User: The binder covers a patch of strands, loops and a short helical stretch on a ubiquitin-like domain-containing protein from Haladaptatus. It is an antibody Fv.

Target: MQIQIRAYGTPRLALEKKRLIVTVDDGATIGDVLSNLADNHGIDANELVVMKDGIHVRQLDREARQLMDGDQLVLADTIDE

Starting antibody: VH: QVQLVQSGAEVKKPGSSVKVSCKASGYTFTSYVIHWVRQAPGQGLEWIGYIDPGNGEIEYNQKFKDKATITADESTNTAYMELSSLRSEDTAVYYCARENYVFDYWGQGTLVTVSS VL: DIQMTQSPSTLSASVGDRVTITCSASSSFKFVHWYQQKPGKAPKLLIYTTDQLHSGVPARFSGSGSGTEFTLTISSLQPDDFATYYCHQLDDDQYTFGQGTKVEVK

Predicted starting complex, target first:
Amino acid sequence: MQIQIRAYGTPRLALEKKRLIVTVDDGATIGDVLSNLADNHGIDANELVVMKDGIHVRQLDREARQLMDGDQLVLADTIDE
Amino acid sequence: QVQLVQSGAEVKKPGSSVKVSCKASGYTFTSYVIHWVRQAPGQGLEWIGYIDPGNGEIEYNQKFKDKATITADESTNTAYMELSSLRSEDTAVYYCARENYVFDYWGQGTLVTVSS
Amino acid sequence: DIQMTQSPSTLSASVGDRVTITCSASSSFKFVHWYQQKPGKAPKLLIYTTDQLHSGVPARFSGSGSGTEFTLTISSLQPDDFATYYCHQLDDDQYTFGQGTKVEVK
């Protein structure tokens, strides 16, 4: 399945683009995609804002939450504090 | 602390050009996209374009493609916007803004007045 | 071209009033942002990702919505809240602002 990545700030610099499509196995979680980005692009999502379809995803939810084909993840730096 | 400090107000004649600067401090300049936004007197906010100083990517609103030229200088942490062939309808306040999935920091604005 | 239309364009209100501003989009968005602007000043971030208050923003402000309809609410208007408010989106690379809503003294 294909997952759309939108990146801002430091993750955008790491990806060298605002948009990336990542191909992952069906049933992959947000954590699986973040691990792929860590391995291939050096992104450490522990310090990042992660949103799925416009909704913030807390770190504890990332490893259990399954994705569907065409889902969008947003990666950005924190705004407050 | 993040700051965007813009150059001072300009009064220009029709047909001339102007170059507005936006000096960034308090963060790594190449990590964030810089946008330019226009506000004509008594009017709303209108997006002009952006530069990505990390990879050199530049995009324009189609309306401003032949009016504005956006550049950046990494050595001085400064973004620039040049407006060409100025007309009276180009009279506006021009803002720079930093992007982190929202425009989180804005410059103070630069008034450009075009009059005969 | 994407259009974002705010309603109303101008709102006359008194201190203590509940104020509601609507942002309607010609296309569906995941979220919008809200900025407050006072005369002669740059816009300031007020609410991000539809319903998250920026640091230092009073609790009387709130945001909601999804799809094509988003709202900004001030539960009890204060003197500092007379300003112009803009909705904004970044989803589609057009970076479209609403036309603004001026909240002024009745």

What lies on that surface?

Reply: The strands present Y8, V49, M51 and A76, with I79 on a loop. Charged residues include R6, R12, K18, D53, D77 and D80. Target residues have no prefix, while H: and L: mark the antibody's heavy and light chains, each numbered sequentially. All structures and effects here come from a prediction model, so real binding may differ. Each mutant is compared with the template, the best design up to that point.

User: In CDR-L2, L:S55 rests against D80 and makes a backbone hydrogen bond to it. What does L:S55N do?

Reply: The modelled interaction is about as strong as before. Asparagine keeps both contacts, and a bond made through the backbone probably depends little on the side chain.

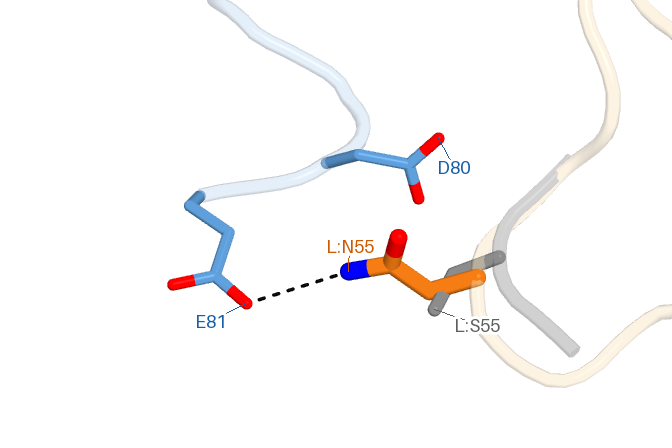
L:S55N beside D80 and E81, with the old side chain gray, the new one orange and target residues blue. These views use one predicted model apiece and draw its polar contacts as dashes; only those that persist from model to model count as bonds in the text.

User: H:Y101, in CDR-H3, lies against Y8, V49, M51, A76 and I79. How does H:Y101K fare?

Reply: It is expected to be a much weaker binder. The model finds no reliable placement for the antibody, so new contacts cannot be described. Lysine likely suits this largely nonpolar patch poorly, replacing a broad ring with a flexible, charged chain.

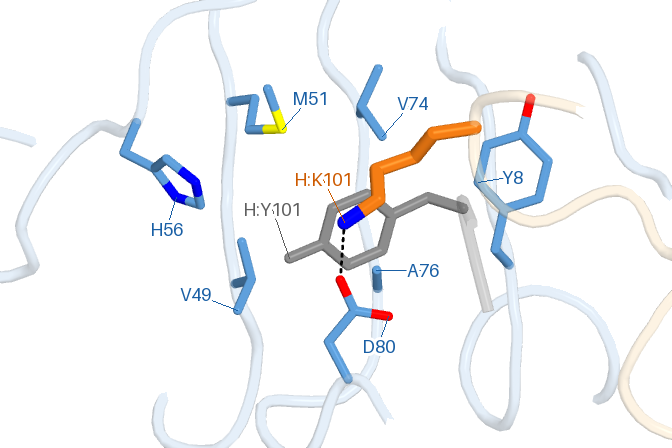
H:Y101K with target residues including Y8, V49, M51 and A76.

User: What about L:Y48V? That framework tyrosine touches I79 and hydrogen-bonds to D80.

Reply: The predicted effect is negative. Valine makes no lasting contact with the target, and H:V102 also loses I79. The tyrosine's reach seems to help hold this loop of the target.

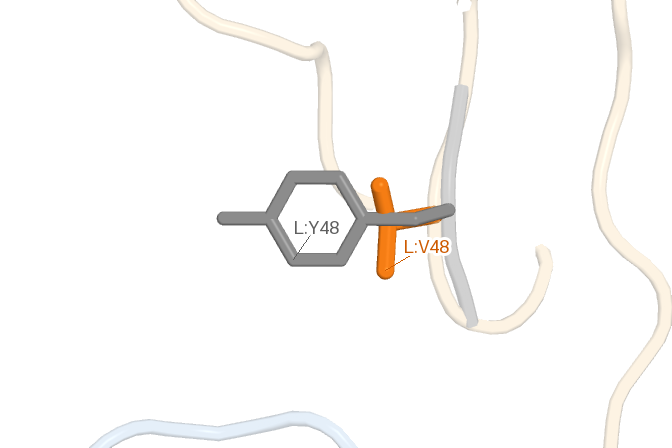
L:Y48V, with the old binder overlaid on the new pose and no target residue near enough to draw.

User: Take H:N100L/L:T49N. In CDR-H3, H:N100 touches D77 and hydrogen-bonds to its backbone. In CDR-L2, L:T49 touches M51 and hydrogen-bonds to H56.

Reply: The modelled interaction gets much weaker. The antibody shifts, leaving the leucine against Y8 and the asparagine against G54. New bonds form to Y8 and D71, but H:Y32 loses D77 and H:V33 loses R12. Leucine's side chain cannot hydrogen-bond, which may loosen the hold on D77, though either change could be responsible.

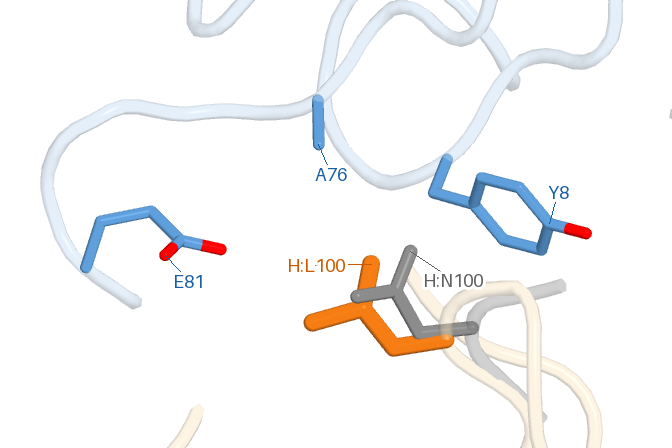
H:N100L near Y8, A76 and E81, with the old binder overlaid on the new pose.

User: H:H35, in CDR-H1, has no consistent target contact. Does H:H35W alter anything?

Reply: The predicted effect is neutral. Tryptophan also fails to engage the target, so its extra bulk appears to be tolerated but unused.

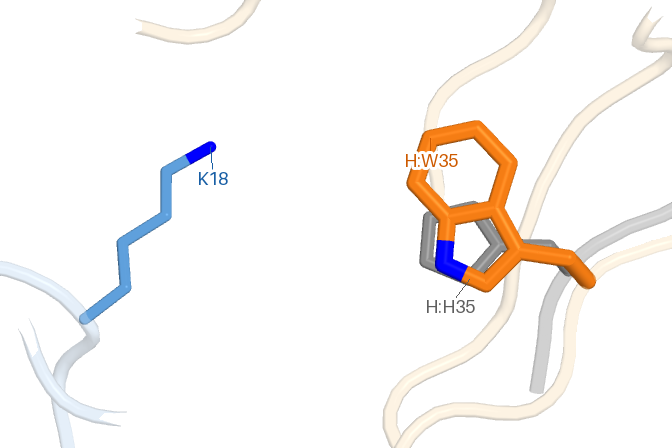
H:H35W with the target's K18.

User: And L:K30L? The lysine, in CDR-L1, lies against D53 and forms a salt bridge with it.

Reply: Expected binding stays about level. Leucine gives up the bridge but touches D53 and G54. An exposed charge pair may be worth little when water competes for both partners.

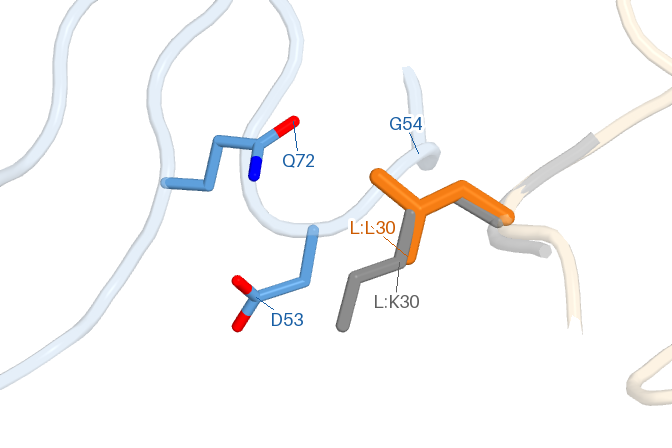
L:K30L with D53, G54 and Q72.

User: H:D52, in CDR-H2, has a salt bridge with R12, and L:S55 has its D80 contacts. What happens with H:D52Y/L:S55G?

Reply: The modelled interaction hardly changes in strength. Tyrosine lies against R12 and hydrogen-bonds to the L13 backbone, perhaps offsetting the lost bridge, while H:V33 loses R12. Glycine keeps the backbone bond to D80, which evidently needs no side chain.

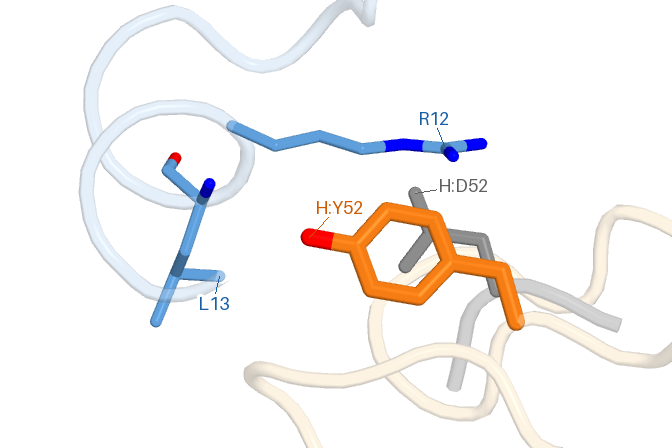
H:D52Y beside R12 and L13.

User: In CDR-H1, H:V33 touches R12, while H:H35 stays clear of the target. How does H:V33Y/H:H35L compare?

Reply: This mutant is expected to be a weaker binder. Tyrosine reaches K18 as well as R12, and leucine makes no steady contact. The contacts do not explain the decline, and the two changes cannot be separated.

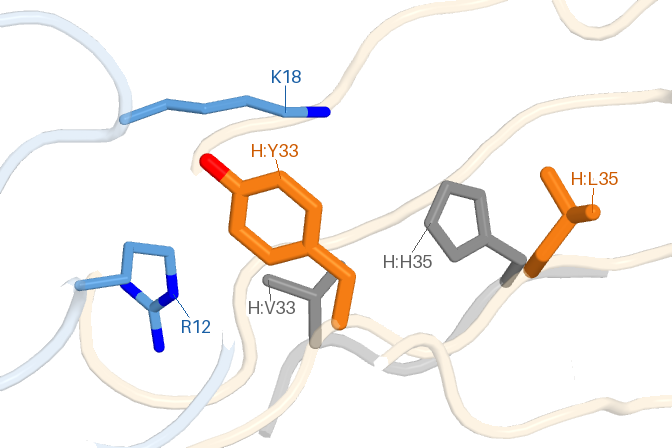
H:V33Y/H:H35L with R12 and K18.

User: Consider H:N100H/L:L90E. H:N100 holds D77, and L:L90, in CDR-L3, makes a backbone hydrogen bond to R6.

Reply: The predicted effect is strongly negative. Histidine keeps the bond to the D77 backbone, and glutamate keeps the R6 bond while adding a salt bridge. However, both histidine and H:Y32 lack the former close fit against D77, H:V33 loses R12, and H:Y101 loses V49. One or both new side chains may unsettle the surrounding fit.

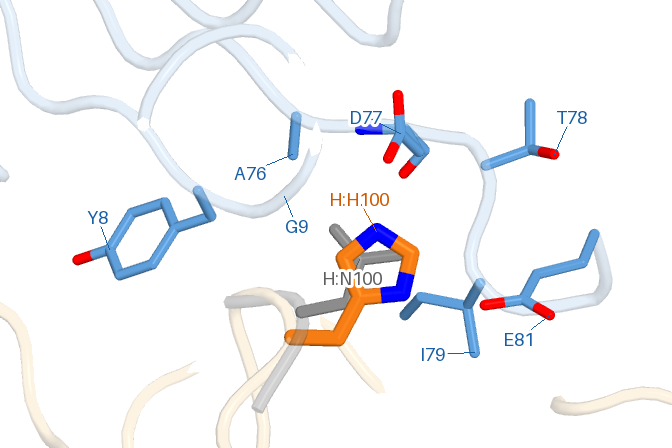
H:N100H with target residues including Y8, A76, D77 and I79.

User: What does L:T49V do, given the threonine's contact with M51 and hydrogen bond to H56?

Reply: It is expected to bind about as well as the template. Valine, similar in shape, touches M51 and G54 without the H56 bond, which suggests that the hydroxyl is dispensable.

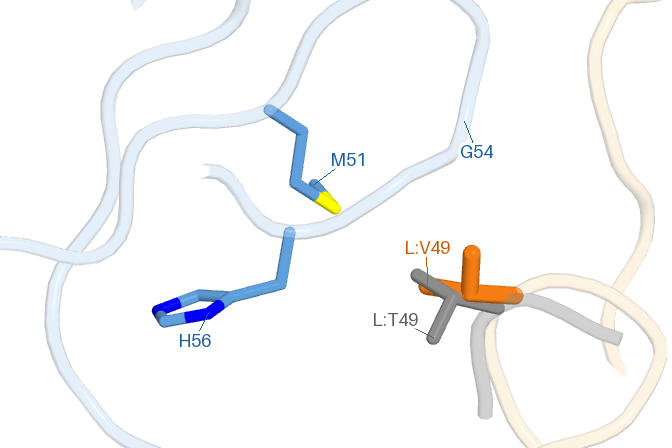
L:T49V with M51, G54 and H56.

User: H:S31, in CDR-H1, makes a backbone hydrogen bond to R12. What about H:S31V?

Reply: The modelled interaction gets stronger, and this mutant becomes the template. Valine keeps the bond and settles against G9 and T10, while L:D91 gains a salt bridge with R6. Its branched side chain probably covers surface that serine leaves open.

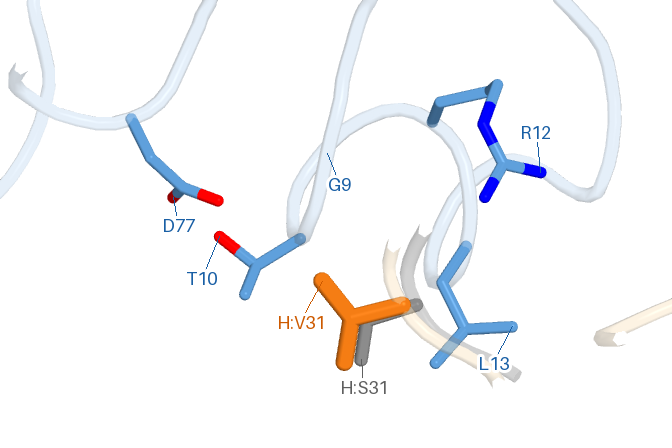
H:S31V with G9, T10, R12, L13 and D77.

User: In this template, H:T30 of CDR-H1 only grazes R12 and L13, and L:L90 only grazes R6 and Y8. How does H:T30G/L:L90V fare?

Reply: The predicted effect is negligible. Glycine just brushes L13, and valine just brushes Y8. Neither original side chain seems to contribute much.

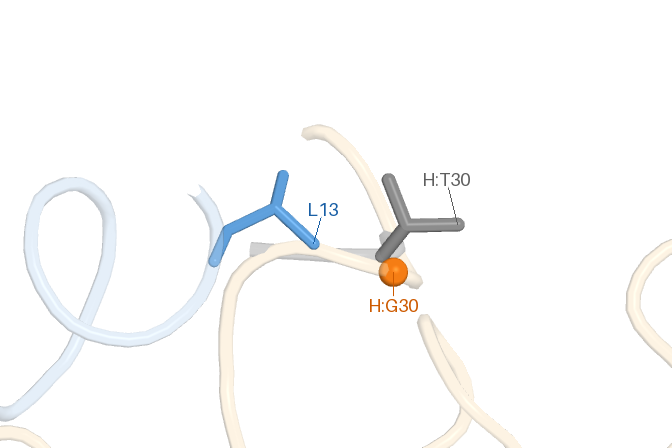
H:T30G beside L13.

User: And H:Y101V/L:T49L? H:Y101 now touches Y8, M51, A76 and I79, and L:T49 still meets M51 and H56.

Reply: A much weaker binder is expected. Valine retains only Y8 and A76, and leucine keeps M51 without the H56 bond. Valine is probably too short to span the patch. Losing that bond is tolerated in L:T49V, although leucine's bulk could also contribute here.

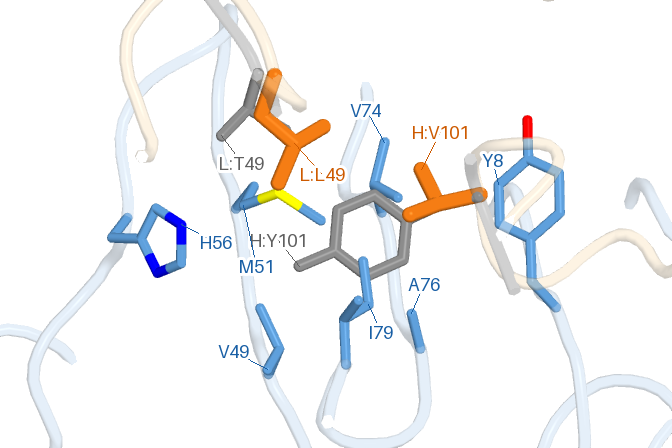
H:Y101V/L:T49L with target residues including Y8, M51, H56, A76 and I79.

User: L:F31, in CDR-L1, rests against M51 and G54, and L:L90 lightly touches R6 and Y8. What is the result of L:F31Y/L:L90D?

Reply: The predicted effect is positive, so both changes join H:S31V in the template. Tyrosine keeps the ring's contacts, and aspartate makes a backbone hydrogen bond to R6 and a hydrogen bond to Y8. H:E57 gains a salt bridge with R12, while H:V31 loses its backbone bond there. A short polar side chain may suit the spot beside Y8, but neither change is seen alone.

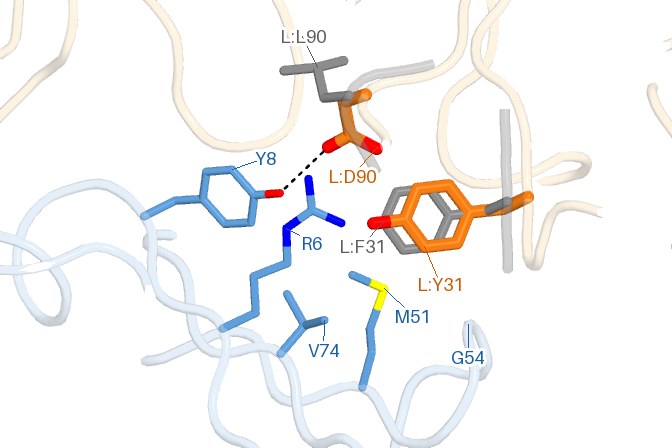
L:F31Y/L:L90D with R6, Y8, M51, G54 and V74.

User: Take H:N55D/H:Y101I. H:N55, in CDR-H2, hydrogen-bonds to the E16 backbone, and H:Y101 covers the nonpolar patch.

Reply: The modelled interaction gets weaker. Aspartate only skims E16, possibly because like charges repel. Isoleucine keeps the tyrosine's partners and adds V74, but H:V102 loses I79 and L:K30 loses its bridge with D53. Touching the same residues need not mean fitting as well, though either change may carry the cost.

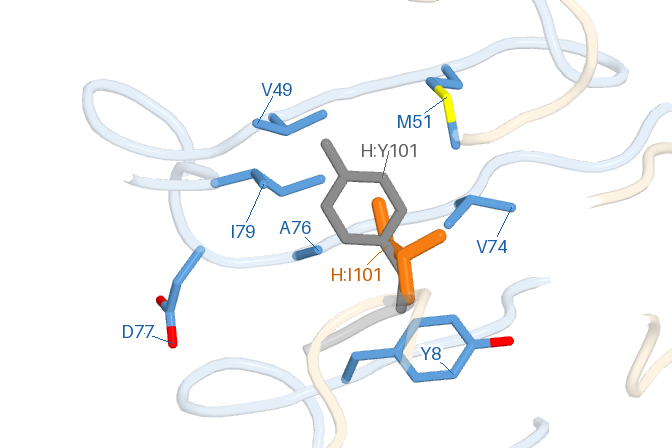
H:Y101I with target residues including Y8, M51, V74, A76 and I79.

User: H:V102, in CDR-H3, touches I79. What does H:V102S do?

Reply: The predicted effect is sharply negative. Serine has no stable target contact, and L:S55 no longer rests against D80, although L:Y31 picks up V74. Valine likely supplies a nonpolar surface for I79 that a small polar residue cannot.

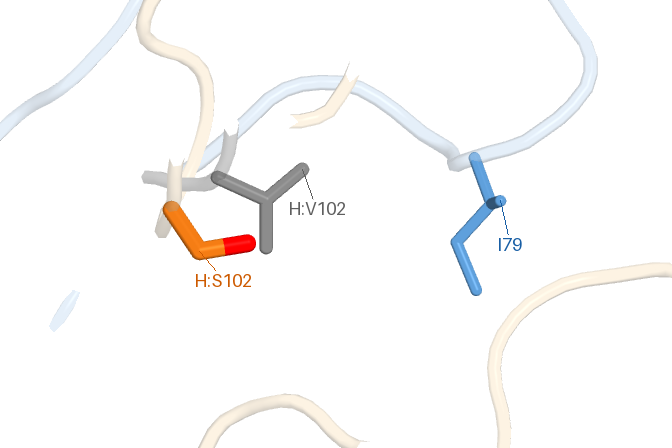
H:V102S beside I79.

User: How about H:V33P/L:Q94H? H:V33 lies against R12, and L:Q94, in CDR-L3, has no regular target contact.

Reply: This mutant is expected to be a far weaker binder. Proline scarcely reaches R12, and histidine stays off the target. The hydrogen bonds from H:N55 to E16 and from L:D90 to Y8 both disappear. Proline may distort the backbone, but an indirect effect of histidine cannot be excluded.

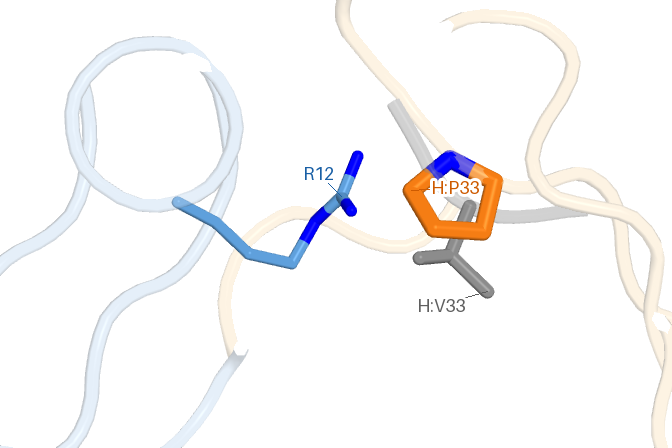
H:V33P beside R12.

User: What happens with H:Y101F/H:V102G, where the tyrosine meets Y8, M51, A76 and I79, and the valine meets I79?

Reply: The modelled interaction gets far weaker. Phenylalanine keeps those partners and adds V49 and V74, while glycine leaves I79 and only brushes Y8. Contacts appear elsewhere with R6, R12 and K18, but H:N100 loses its bond to D77, H:Y32 its close fit there, and H:E57 its bridge with R12. Given H:V102S, losing the valine could be explanation enough, so the worth of phenylalanine remains open.

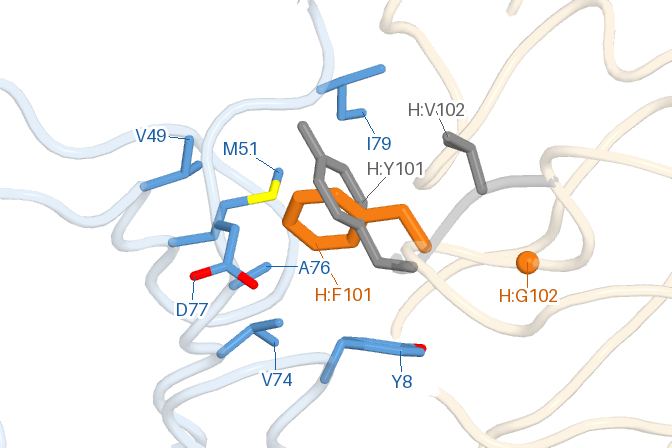
H:Y101F/H:V102G with target residues including Y8, M51, D77 and I79.

User: Which design comes out best overall?

Reply: The one carrying H:S31V/L:F31Y/L:L90D. It is expected to be a stronger binder than the starting antibody, and its interface is predicted with confidence.

Final sequence: VH: QVQLVQSGAEVKKPGSSVKVSCKASGYTFTVYVIHWVRQAPGQGLEWIGYIDPGNGEIEYNQKFKDKATITADESTNTAYMELSSLRSEDTAVYYCARENYVFDYWGQGTLVTVSS VL: DIQMTQSPSTLSASVGDRVTITCSASSSFKYVHWYQQKPGKAPKLLIYTTDQLHSGVPARFSGSGSGTEFTLTISSLQPDDFATYYCHQDDDDQYTFGQGTKVEVK

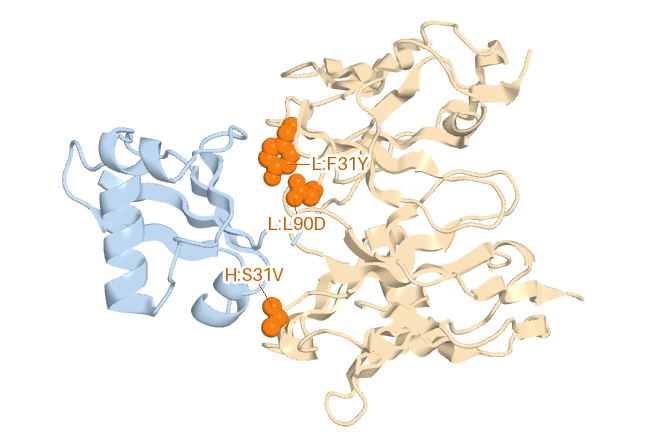
The whole final complex, with the target pale blue, the binder pale orange and side chains that differ from the start as orange spheres.

User: What does this target want from a binder?

Reply: The predictions favor broad nonpolar cover over Y8, M51, A76 and I79. That means tyrosine at H:101, with valine at H:102 and tyrosine at L:48 holding I79. They also favor valine at H:31 against G9 and T10, and the pairing of tyrosine at L:31 over M51 with aspartate at L:90 beside R6 and Y8. Asparagine at H:100, bonded to the D77 backbone, and valine at H:33, against R12, look worth keeping, though they are only ever replaced alongside other changes.

There is more freedom at L:30 and L:55, and valine can stand in at L:49. Individual salt bridges, such as those from L:K30 and H:D52, appear replaceable. The predictions argue against a positive charge at H:101, against shrinking the side chains around I79, and against counting an added contact as a gain when the neighboring fit suffers.